The binder, an antibody Fv, covers a surface of the phosphocarrier protein HPr where a hydrophobic helical patch lies beside a β-strand and a short polar loop. The target comes from the Terrabacteria group.

Target sequence: MKEITVTVVDPVGLHARPATVAVNAASKFKSEVKVSYKGRTVNMKSIMGVMSLGIPTQSEITISCEGDDEDSAVKTIEDVLRAQKVIA

Starting design: VH: EVQLVESGAEVKKPGSSVKVSCKASGDTFSNYLRSWVRQAPGQGLEWMGGIWPIVDFINYAQKFQGRVTITADESTSTAYMELSSLRSEDTAVYYCARLVTLRLSGNEVTNVMDVWGQGTTVTVSS VL: QSALTQPASVSGSLGQSVTISCTGSSSDVGRGFAVSWYQQHPGKAPNLMIYDTNRASGVSNRFSGSKSGNTASLTISGLQAEDEADYYCSSDLNNDKTVFGGGTKLTVL

In silico complex, binder last:
Amino acid sequence: MKEITVTVVDPVGLHARPATVAVNAASKFKSEVKVSYKGRTVNMKSIMGVMSLGIPTQSEITISCEGDDEDSAVKTIEDVLRAQKVIA
Amino acid sequence: EVQLVESGAEVKKPGSSVKVSCKASGDTFSNYLRSWVRQAPGQGLEWMGGIWPIVDFINYAQKFQGRVTITADESTSTAYMELSSLRSEDTAVYYCARLVTLRLSGNEVTNVMDVWGQGTTVTVSS
Amino acid sequence: QSALTQPASVSGSLGQSVTISCTGSSSDVGRGFAVSWYQQHPGKAPNLMIYDTNRASGVSNRFSGSKSGNTASLTISGLQAEDEADYYCSSDLNNDKTVFGGGTKLTVL
């Protein structure tokens, strides 16, 4: 398992388009990808799950990847979210 | 009270298309994923796909990819499912359903179909 | 789709208990992956009964859900005539794509 802890900086939080960006990035990998916020954990490949967390801007979240492609998953997801200015 | 009301029964010829509507009331239409499930006579439930308008999210079951188109009209709170190139084996009841996220113990969540339309019978025959 | 396997039918007498199984391939059922149960009477839309191990709102406590390993189970105690229906397990395979089991016809004798 590989994980990172990052800060959401998109002004809307992890909702709407930023949430879709996150889900699409996570969905490209065979690893399990989960996102945690304030002790709640959901499947990051689920748009309904991610939206349900209600993550506001400036929130700390943890993204975990577990599987054969976990190293490339965690790196690619981080890079995509940073490039799209979803995370710091 | 949340309700999903589907369009009336249809009889179609092979090779044609059918478009079923699902009008929602009692909730905020764009906030929920609207799913389509079909059931052939004497058979089980089969998920076809869904749309979540607020995030412009659409997905399809692999079996129907290329033949199914799911759309939504937010101004009328109506979702649509169109199935093209109909065959006799497409004879079924077509349901729309609303997905919601429910909380599980242990801080996890799951998605369930908590409200269903009444079903639309589509018969494909020559 | 072979993700969820249910028996085709089960039966029980009034007042008895029955259990309907739903087995997933791999560890999907037992790894924080929830299975839900729907009841469907003839000519009606399905109705949510159980999500994971919880009863949906308004569902009798005669219905309970459990899971172990790759198998989820629906148990109906104190069988009544109105429990005669088709029962489907389902799972959200972690990508907003729903999979249903093949369904189980419950006959109340």

All structures and binding outcomes here are predictions, with no experimental measurements behind them. Binder residues are marked HC (heavy chain) or LC (light chain), and numbering is sequential along each chain.

In the starting model, HC Leu33, Trp52, Leu99 and Asn111 surround target Met48, while HC Trp52, Val55 and Phe57 together cover target Ile47 and Met51. HC Asn107 pairs with the strand backbone at target Thr41, and LC Asp96 hydrogen-bonds to target Ser46 and the Ile47 backbone. Each design is built on and compared with the current lead, initially this starting sequence.

## Design 1

HC E108I, HC N111D and LC T98I together are predicted to weaken binding. Of the original residues, HC Asn111 rests against target Met48, HC Glu108 only grazes the surface, and LC Thr98 has no consistent contact. A charge beside the hydrophobic methionine may be costly, but the variant cannot be placed reliably, so the cause stays open. The starting design remains the current lead.

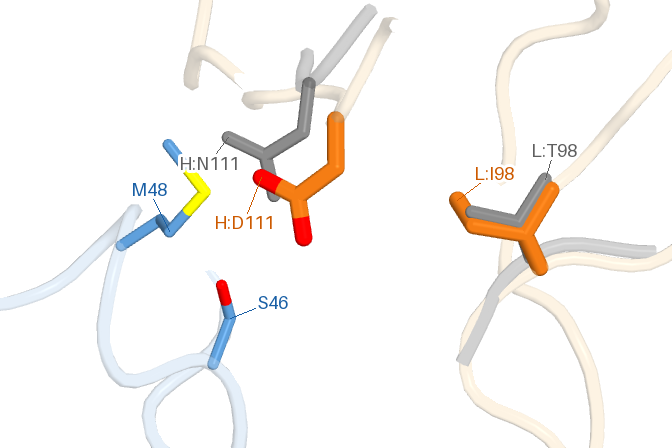
HC N111D and LC T98I are overlaid on the earlier pose near target Ser46 and Met48, with old side chains gray, new ones orange and target residues blue. Dashes in these pictures mark polar contacts in a single prediction; only those that persist from model to model count as bonds in the text.

## Design 2

The single edit HC G106E is predicted to strengthen binding greatly. The glycine, in CDR-H3, has no lasting contact, whereas the glutamate pairs its backbone with that of target Thr41. HC Asn107 trades its contacts with target Gly39 and Arg40 for a hydrogen bond to Thr41, and LC Asp96 gains contact with target Met48. Because the glutamate bonds through its main chain, the benefit may come from replacing a flexible glycine with a residue better suited to strand pairing. The edit is carried forward.

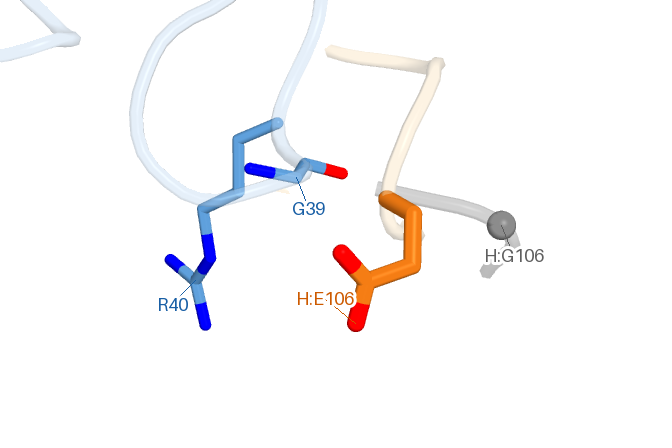
HC G106E is shown with target Gly39 and Arg40.

## Design 3

LC D96F is computed to be strongly unfavorable. In the current lead, this CDR-L3 aspartate hydrogen-bonds to target Ser46 and to the backbone of Ile47 and Met48. These residues begin a helix, where exposed amide groups suit a carboxylate. Phenylalanine is bulkier and cannot accept such bonds, which probably explains why no dependable binding mode emerges. The aspartate stays.

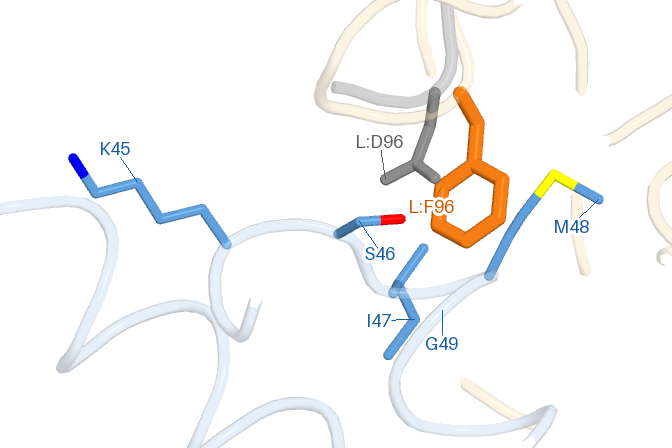
LC D96F is overlaid on the earlier pose beside target Lys45 through Gly49.

## Design 4

Combining HC V55P, F57V and N111R is predicted to destabilize the complex severely. In CDR-H2 of the current lead, HC Val55 touches target Ala16, Ile47 and Met51 and bonds through its backbone to Thr20, while HC Phe57 lies against target Ile47. Proline could distort this loop, valine offers less surface than phenylalanine, and arginine would bring bulk and charge toward target Met48. The variant's position is too uncertain to separate these possibilities, and the edits are dropped.

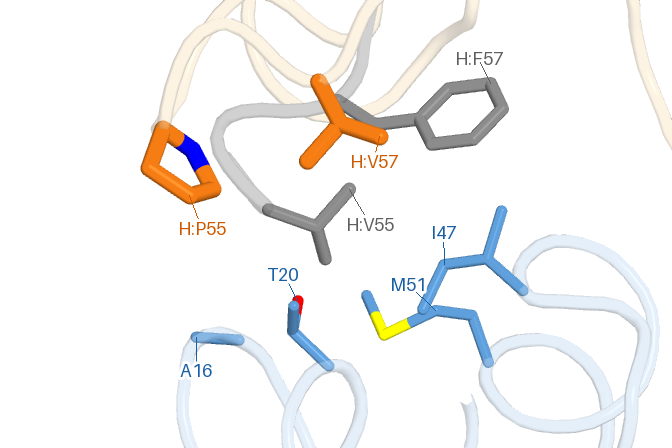
HC V55P and F57V are overlaid on the earlier pose near target Ala16, Thr20, Ile47 and Met51.

## Design 5

HC L33V, HC R103H and LC D96L are predicted to diminish binding sharply. Before the edits, HC Leu33 in CDR-H1 contacts target Met48, and HC Arg103 in CDR-H3 lies along target Arg40. The new contacts cannot be assigned with confidence. However, a leucine side chain cannot reproduce the hydrogen bonds of LC Asp96, so a loss like that in design 3 is plausible. The current lead is unchanged.

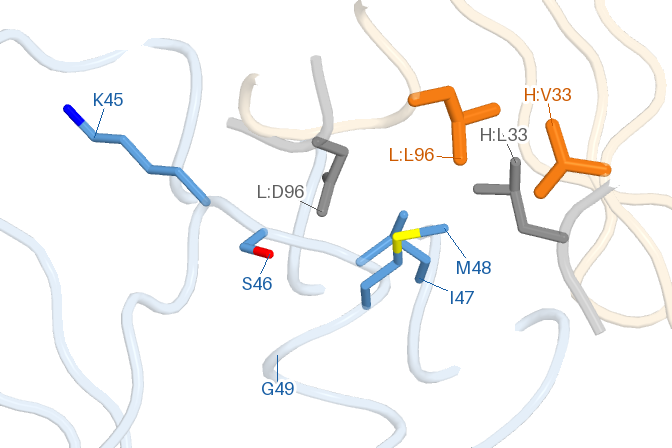
LC D96L and HC L33V are shown with target Lys45 through Gly49.

## Design 6

HC L99K, L102K and E108I, together with LC N94D, are predicted to stabilize the complex. LC Asn94 has no persistent contact in the current lead, but the aspartate hydrogen-bonds to target Asn43 and forms a salt bridge with Lys45. Its CDR-L3 neighbor, LC Asn95, gains hydrogen bonds to target Ser27 and the Lys45 backbone.

The CDR-H3 edits change little: HC Lys99 still contacts target Met48, HC Ile108 still skims target Thr41, and HC Lys102 remains unengaged. The new charge pair is the likeliest source of the gain, although it is not tested alone. All four edits are carried forward.

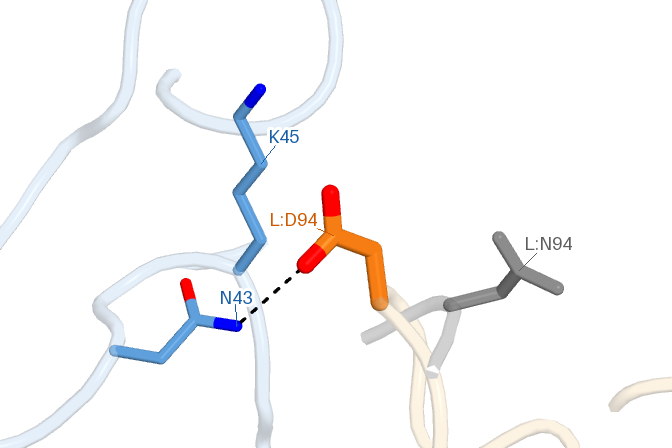
LC N94D is shown with target Asn43 and Lys45, with the old binder overlaid on the new pose.

## Design 7

The set of HC W52E, V55A and T101G with LC D96Y is computed to be highly unfavorable. In the current lead, HC Trp52 spans target Ile47, Met48 and Met51, HC Val55 covers the adjoining surface, and HC Thr101 meets target Ser52. The edits shrink all three side chains, introduce a charge at the hydrophobic patch and remove the LC Asp96 carboxylate. Any of these could contribute, and the variant has no reliable placement. None is kept.

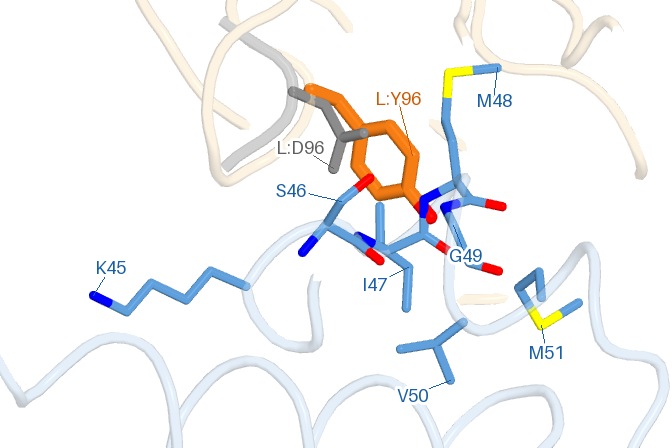
LC D96Y is overlaid on the earlier pose beside target Lys45 through Met51.

## Design 8

HC L33F, V55Y, V100Y and V109L are predicted to weaken binding substantially. HC Phe33 retains contact with target Met48, HC Tyr100 only brushes it as the valine does, and HC Leu109 stays against target Val42. The visible difference is at HC Tyr55, which keeps target Ala16 and Met51 but loses Ile47 and the backbone bond to Thr20. All four edits add bulk, so a poorer fit is a reasonable inference. The current lead stands.

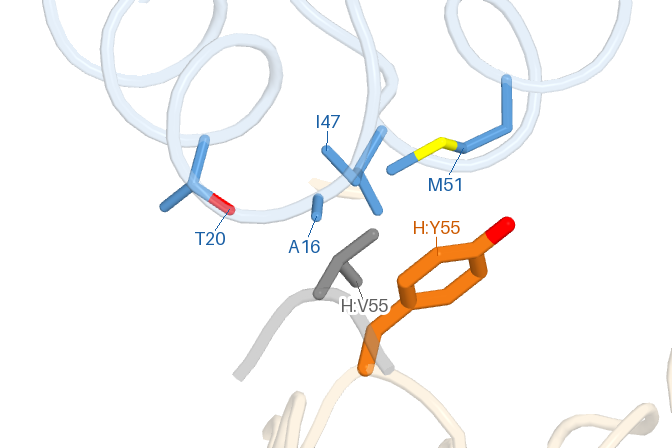
HC V55Y is shown with target Ala16, Thr20, Ile47 and Met51.

## Design 9

Together, HC V55H, LC F33H and LC D96S are predicted to destabilize the complex markedly. HC His55 adds a hydrogen bond to the backbone of target Ala16 but leaves Ile47. LC Ser96 bonds to the backbone of target Lys45 and Ile47, without the aspartate's links to Ser46 and Met48. LC position 33 has no regular contact in either form.

CDR-H3 also loses contacts with target Arg40 and Ser52, along with the pairing of HC Glu106 to target Thr41. The new hydrogen bonds apparently fail to offset these losses, and the edits are discarded.

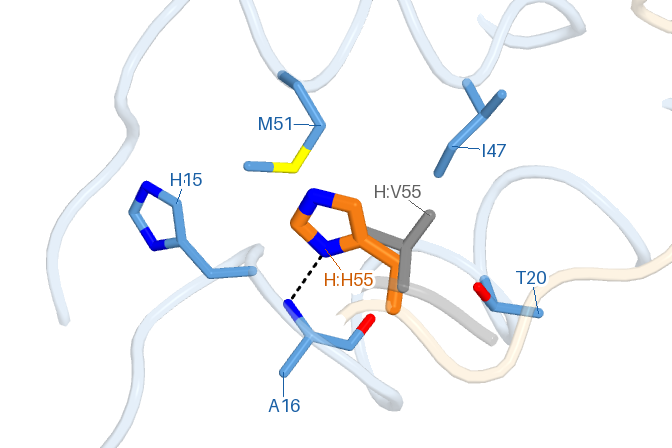
HC V55H is shown with target His15, Ala16, Thr20, Ile47 and Met51.

## Design 10

HC W52F, K99L and I108E are predicted to boost binding. HC Phe52 reaches target Ile47, Met48 and Met51 just as the tryptophan does, and the other two edits restore starting residues without changing partners. Elsewhere, LC Asn95 gains a further bond to the backbone of target Lys45, while HC Val55 loses its bond to target Thr20.

The smaller ring may fit better, or leucine may suit target Met48 better than lysine, but the contacts do not decide between these readings. This design becomes the current lead, retaining only HC L102K and LC N94D of the edits in design 6.

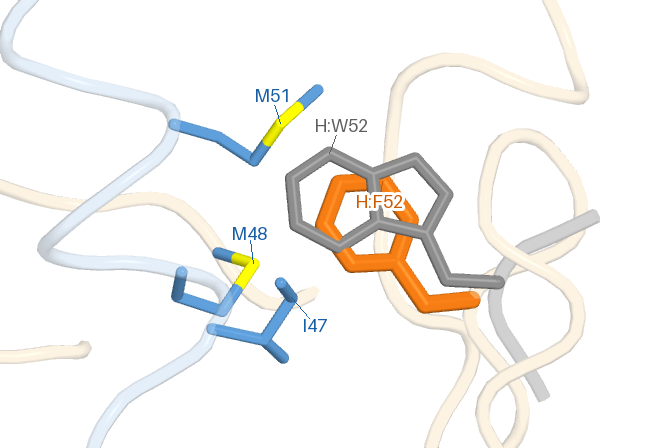
HC W52F is shown with target Ile47, Met48 and Met51.

## Design 11

HC V55L and E106Y, combined with LC R31K and N95V, are computed to be very unfavorable. In the current lead, LC Arg31 in CDR-L1 forms a salt bridge with target Glu32, and LC Asn95 bonds to target Ser27 and Lys45. Valine lacks the asparagine's polar group, while the HC edits add bulk at the hydrophobic patch and beside the strand. Without a trustworthy model of the complex, the loss cannot be traced to one edit. All four are set aside.

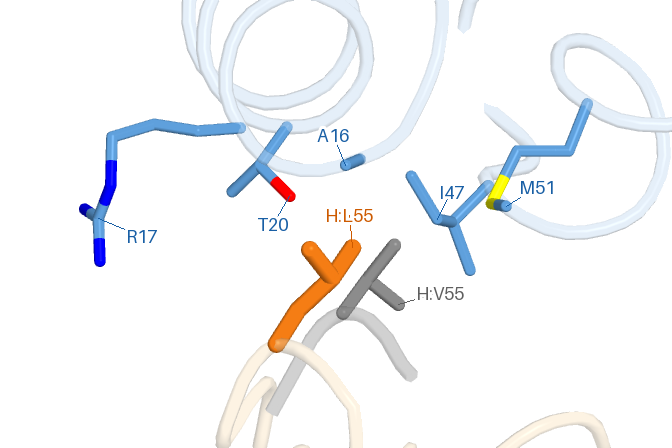
HC V55L is shown with target Ala16, Arg17, Thr20, Ile47 and Met51.

## Design 12

HC E106I alone is predicted to leave binding about the same. Isoleucine preserves the backbone pairing with target Thr41, although HC Asn107 loses its hydrogen bond to that residue. That such different side chains perform alike supports the inference that this position works through its main chain and needs no charge. The current lead keeps the glutamate.

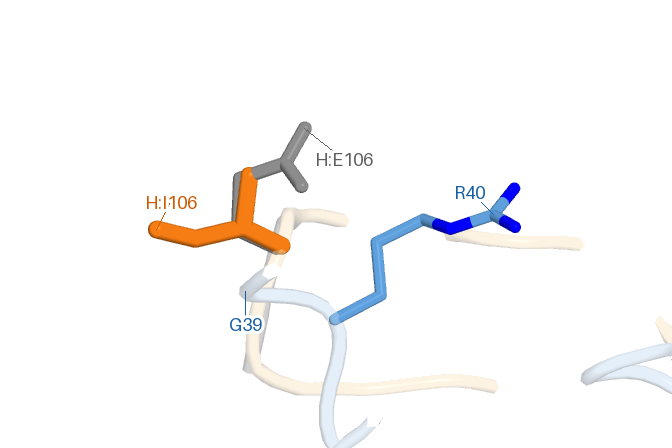
HC E106I is shown with target Gly39 and Arg40.

## Design 13

HC R103I is predicted to diminish binding. The binder's arginine lies against target Arg40, placing like charges close together. Isoleucine keeps the contact and removes the apparent repulsion, so the contacts do not explain the result. Arginines can stack against each other, and a β-branched residue may suit the loop less well, but both ideas are conjecture. HC Arg103 is retained.

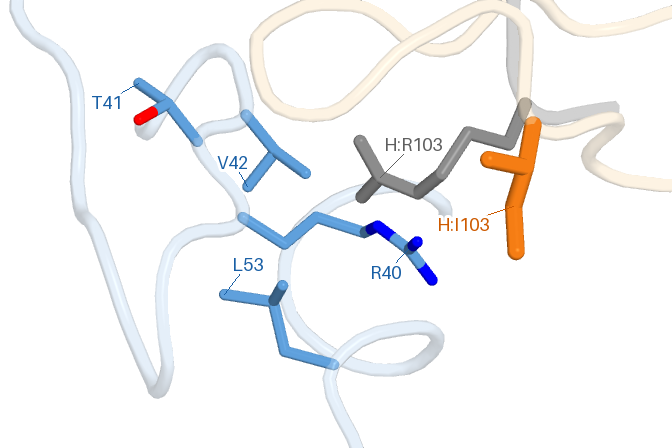
HC R103I is shown with target Arg40, Thr41, Val42 and Leu53.

## Design 14

On its own, LC D96N is predicted to weaken binding greatly. Asparagine still touches target Ser46 and bonds to the backbone of Lys45 and Ile47, but the hydrogen bonds to Ser46 and the Met48 backbone disappear. LC Asn95 also loses its bonds to target Lys45. Since asparagine nearly matches aspartate in size, the start of this helix appears to need the charge and acceptor pattern of a carboxylate. The edit is not adopted.

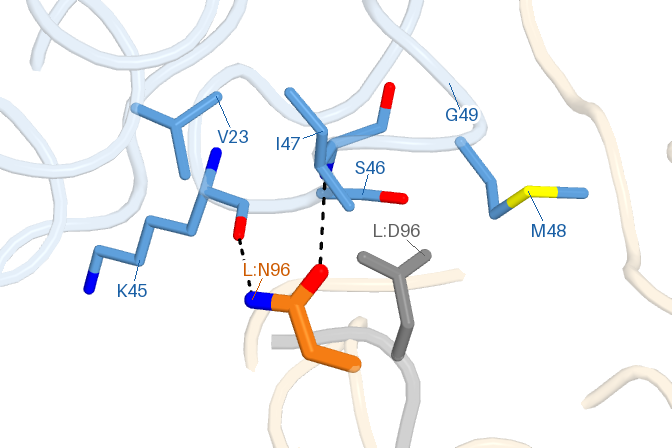
LC D96N is shown with target Val23 and Lys45 through Gly49.

## Design 15

HC F52W, HC N111D and LC V29I are computed to be unfavorable. The tryptophan covers the same target residues as the phenylalanine, HC Asp111 remains against target Met48, and LC position 29 still has no steady partner. The contacts thus offer no clear cause. The outcome is compatible with a preference for the smaller ring, or with a cost for charge beside the methionine as suggested in design 1. The current lead holds.

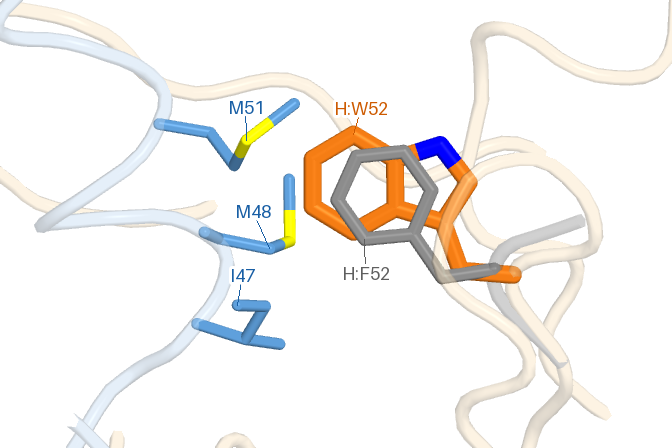
HC F52W is shown with target Ile47, Met48 and Met51.

## Design 16

HC L33F, F52N, F57H and E106L are predicted to destabilize the complex strongly. Where HC Phe52 covers target Ile47, Met48 and Met51, asparagine makes only glancing contact with Ile47 and Met51. HC Phe33 extends from target Met48 to Ile47, HC His57 stays on Ile47, and HC Leu106 preserves the strand pairing. LC Asn95 loses a bond to target Lys45. Reduced hydrophobic cover is the most plausible cause, though no edit is isolated and none is kept.

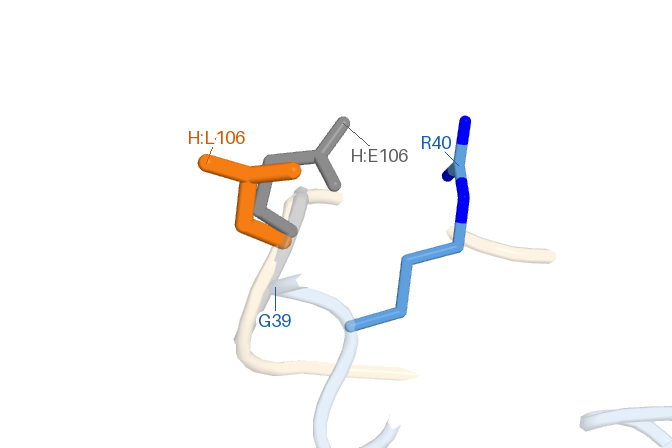
HC E106L is shown with target Gly39 and Arg40.

## Design 17

HC V55I and V109I with LC D94Y and D96V are predicted to diminish binding severely. The HC edits modestly enlarge side chains that meet the hydrophobic patch and target Val42. The LC edits remove the carboxylates that engage target Asn43, Lys45 and the start of the helix. That loss probably matters more, although the variant's bound arrangement is unresolved. The current lead is retained.

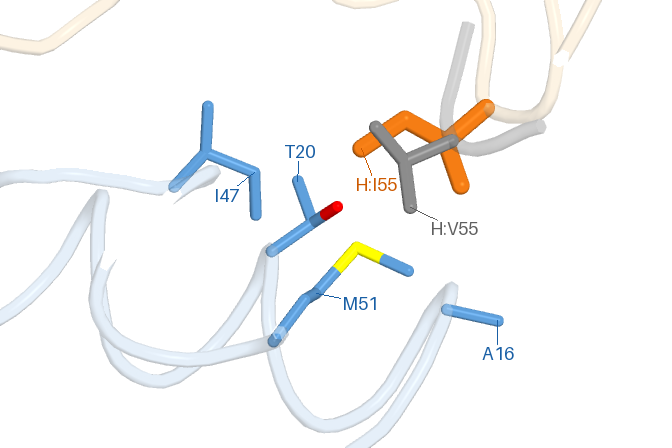
HC V55I is shown with target Ala16, Thr20, Ile47 and Met51.

## The resulting interface

Design 10 ranks highest in the series and is predicted to bind far more strongly than the start. It carries HC W52F, L102K and G106E and LC N94D.

Final design: VH: EVQLVESGAEVKKPGSSVKVSCKASGDTFSNYLRSWVRQAPGQGLEWMGGIFPIVDFINYAQKFQGRVTITADESTSTAYMELSSLRSEDTAVYYCARLVTKRLSENEVTNVMDVWGQGTTVTVSS VL: QSALTQPASVSGSLGQSVTISCTGSSSDVGRGFAVSWYQQHPGKAPNLMIYDTNRASGVSNRFSGSKSGNTASLTISGLQAEDEADYYCSSDLDNDKTVFGGGTKLTVL

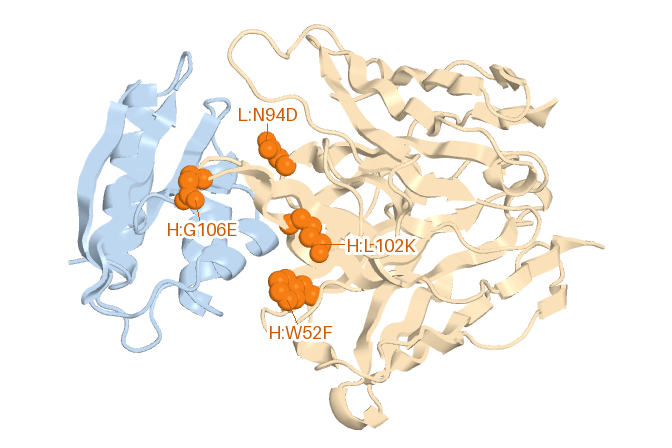
The whole final complex is shown with the target pale blue, the binder pale orange and side chains that differ from the start as orange spheres.

The predictions most clearly favor aspartate at LC position 96, facing target Ser46 and the backbone of Ile47 and Met48. Every design that replaces it fares far worse, even with asparagine as the sole edit. Beside it, they favor LC Asp94 for target Asn43 and Lys45 and a polar LC Asn95, although this evidence comes from combined edits.

Over target Ile47, Met48 and Met51, the favored cover is hydrophobic: aromatic rings at HC positions 52 and 57, leucines at 33 and 99, and a compact valine at 55, with neutral Asn111 alongside. Designs that replace HC Val55 or put a charge at HC position 111 consistently rank lower, though always with other edits present.

Along the strand, the predictions favor backbone pairing between HC position 106 and target Thr41, with glutamate or isoleucine preferred to glycine. Arginine is preferred to isoleucine at HC position 103 despite the nearby target Arg40. The main changes to avoid are removing the CDR-L3 carboxylates and replacing the aromatic cover of the helical patch with small or polar side chains.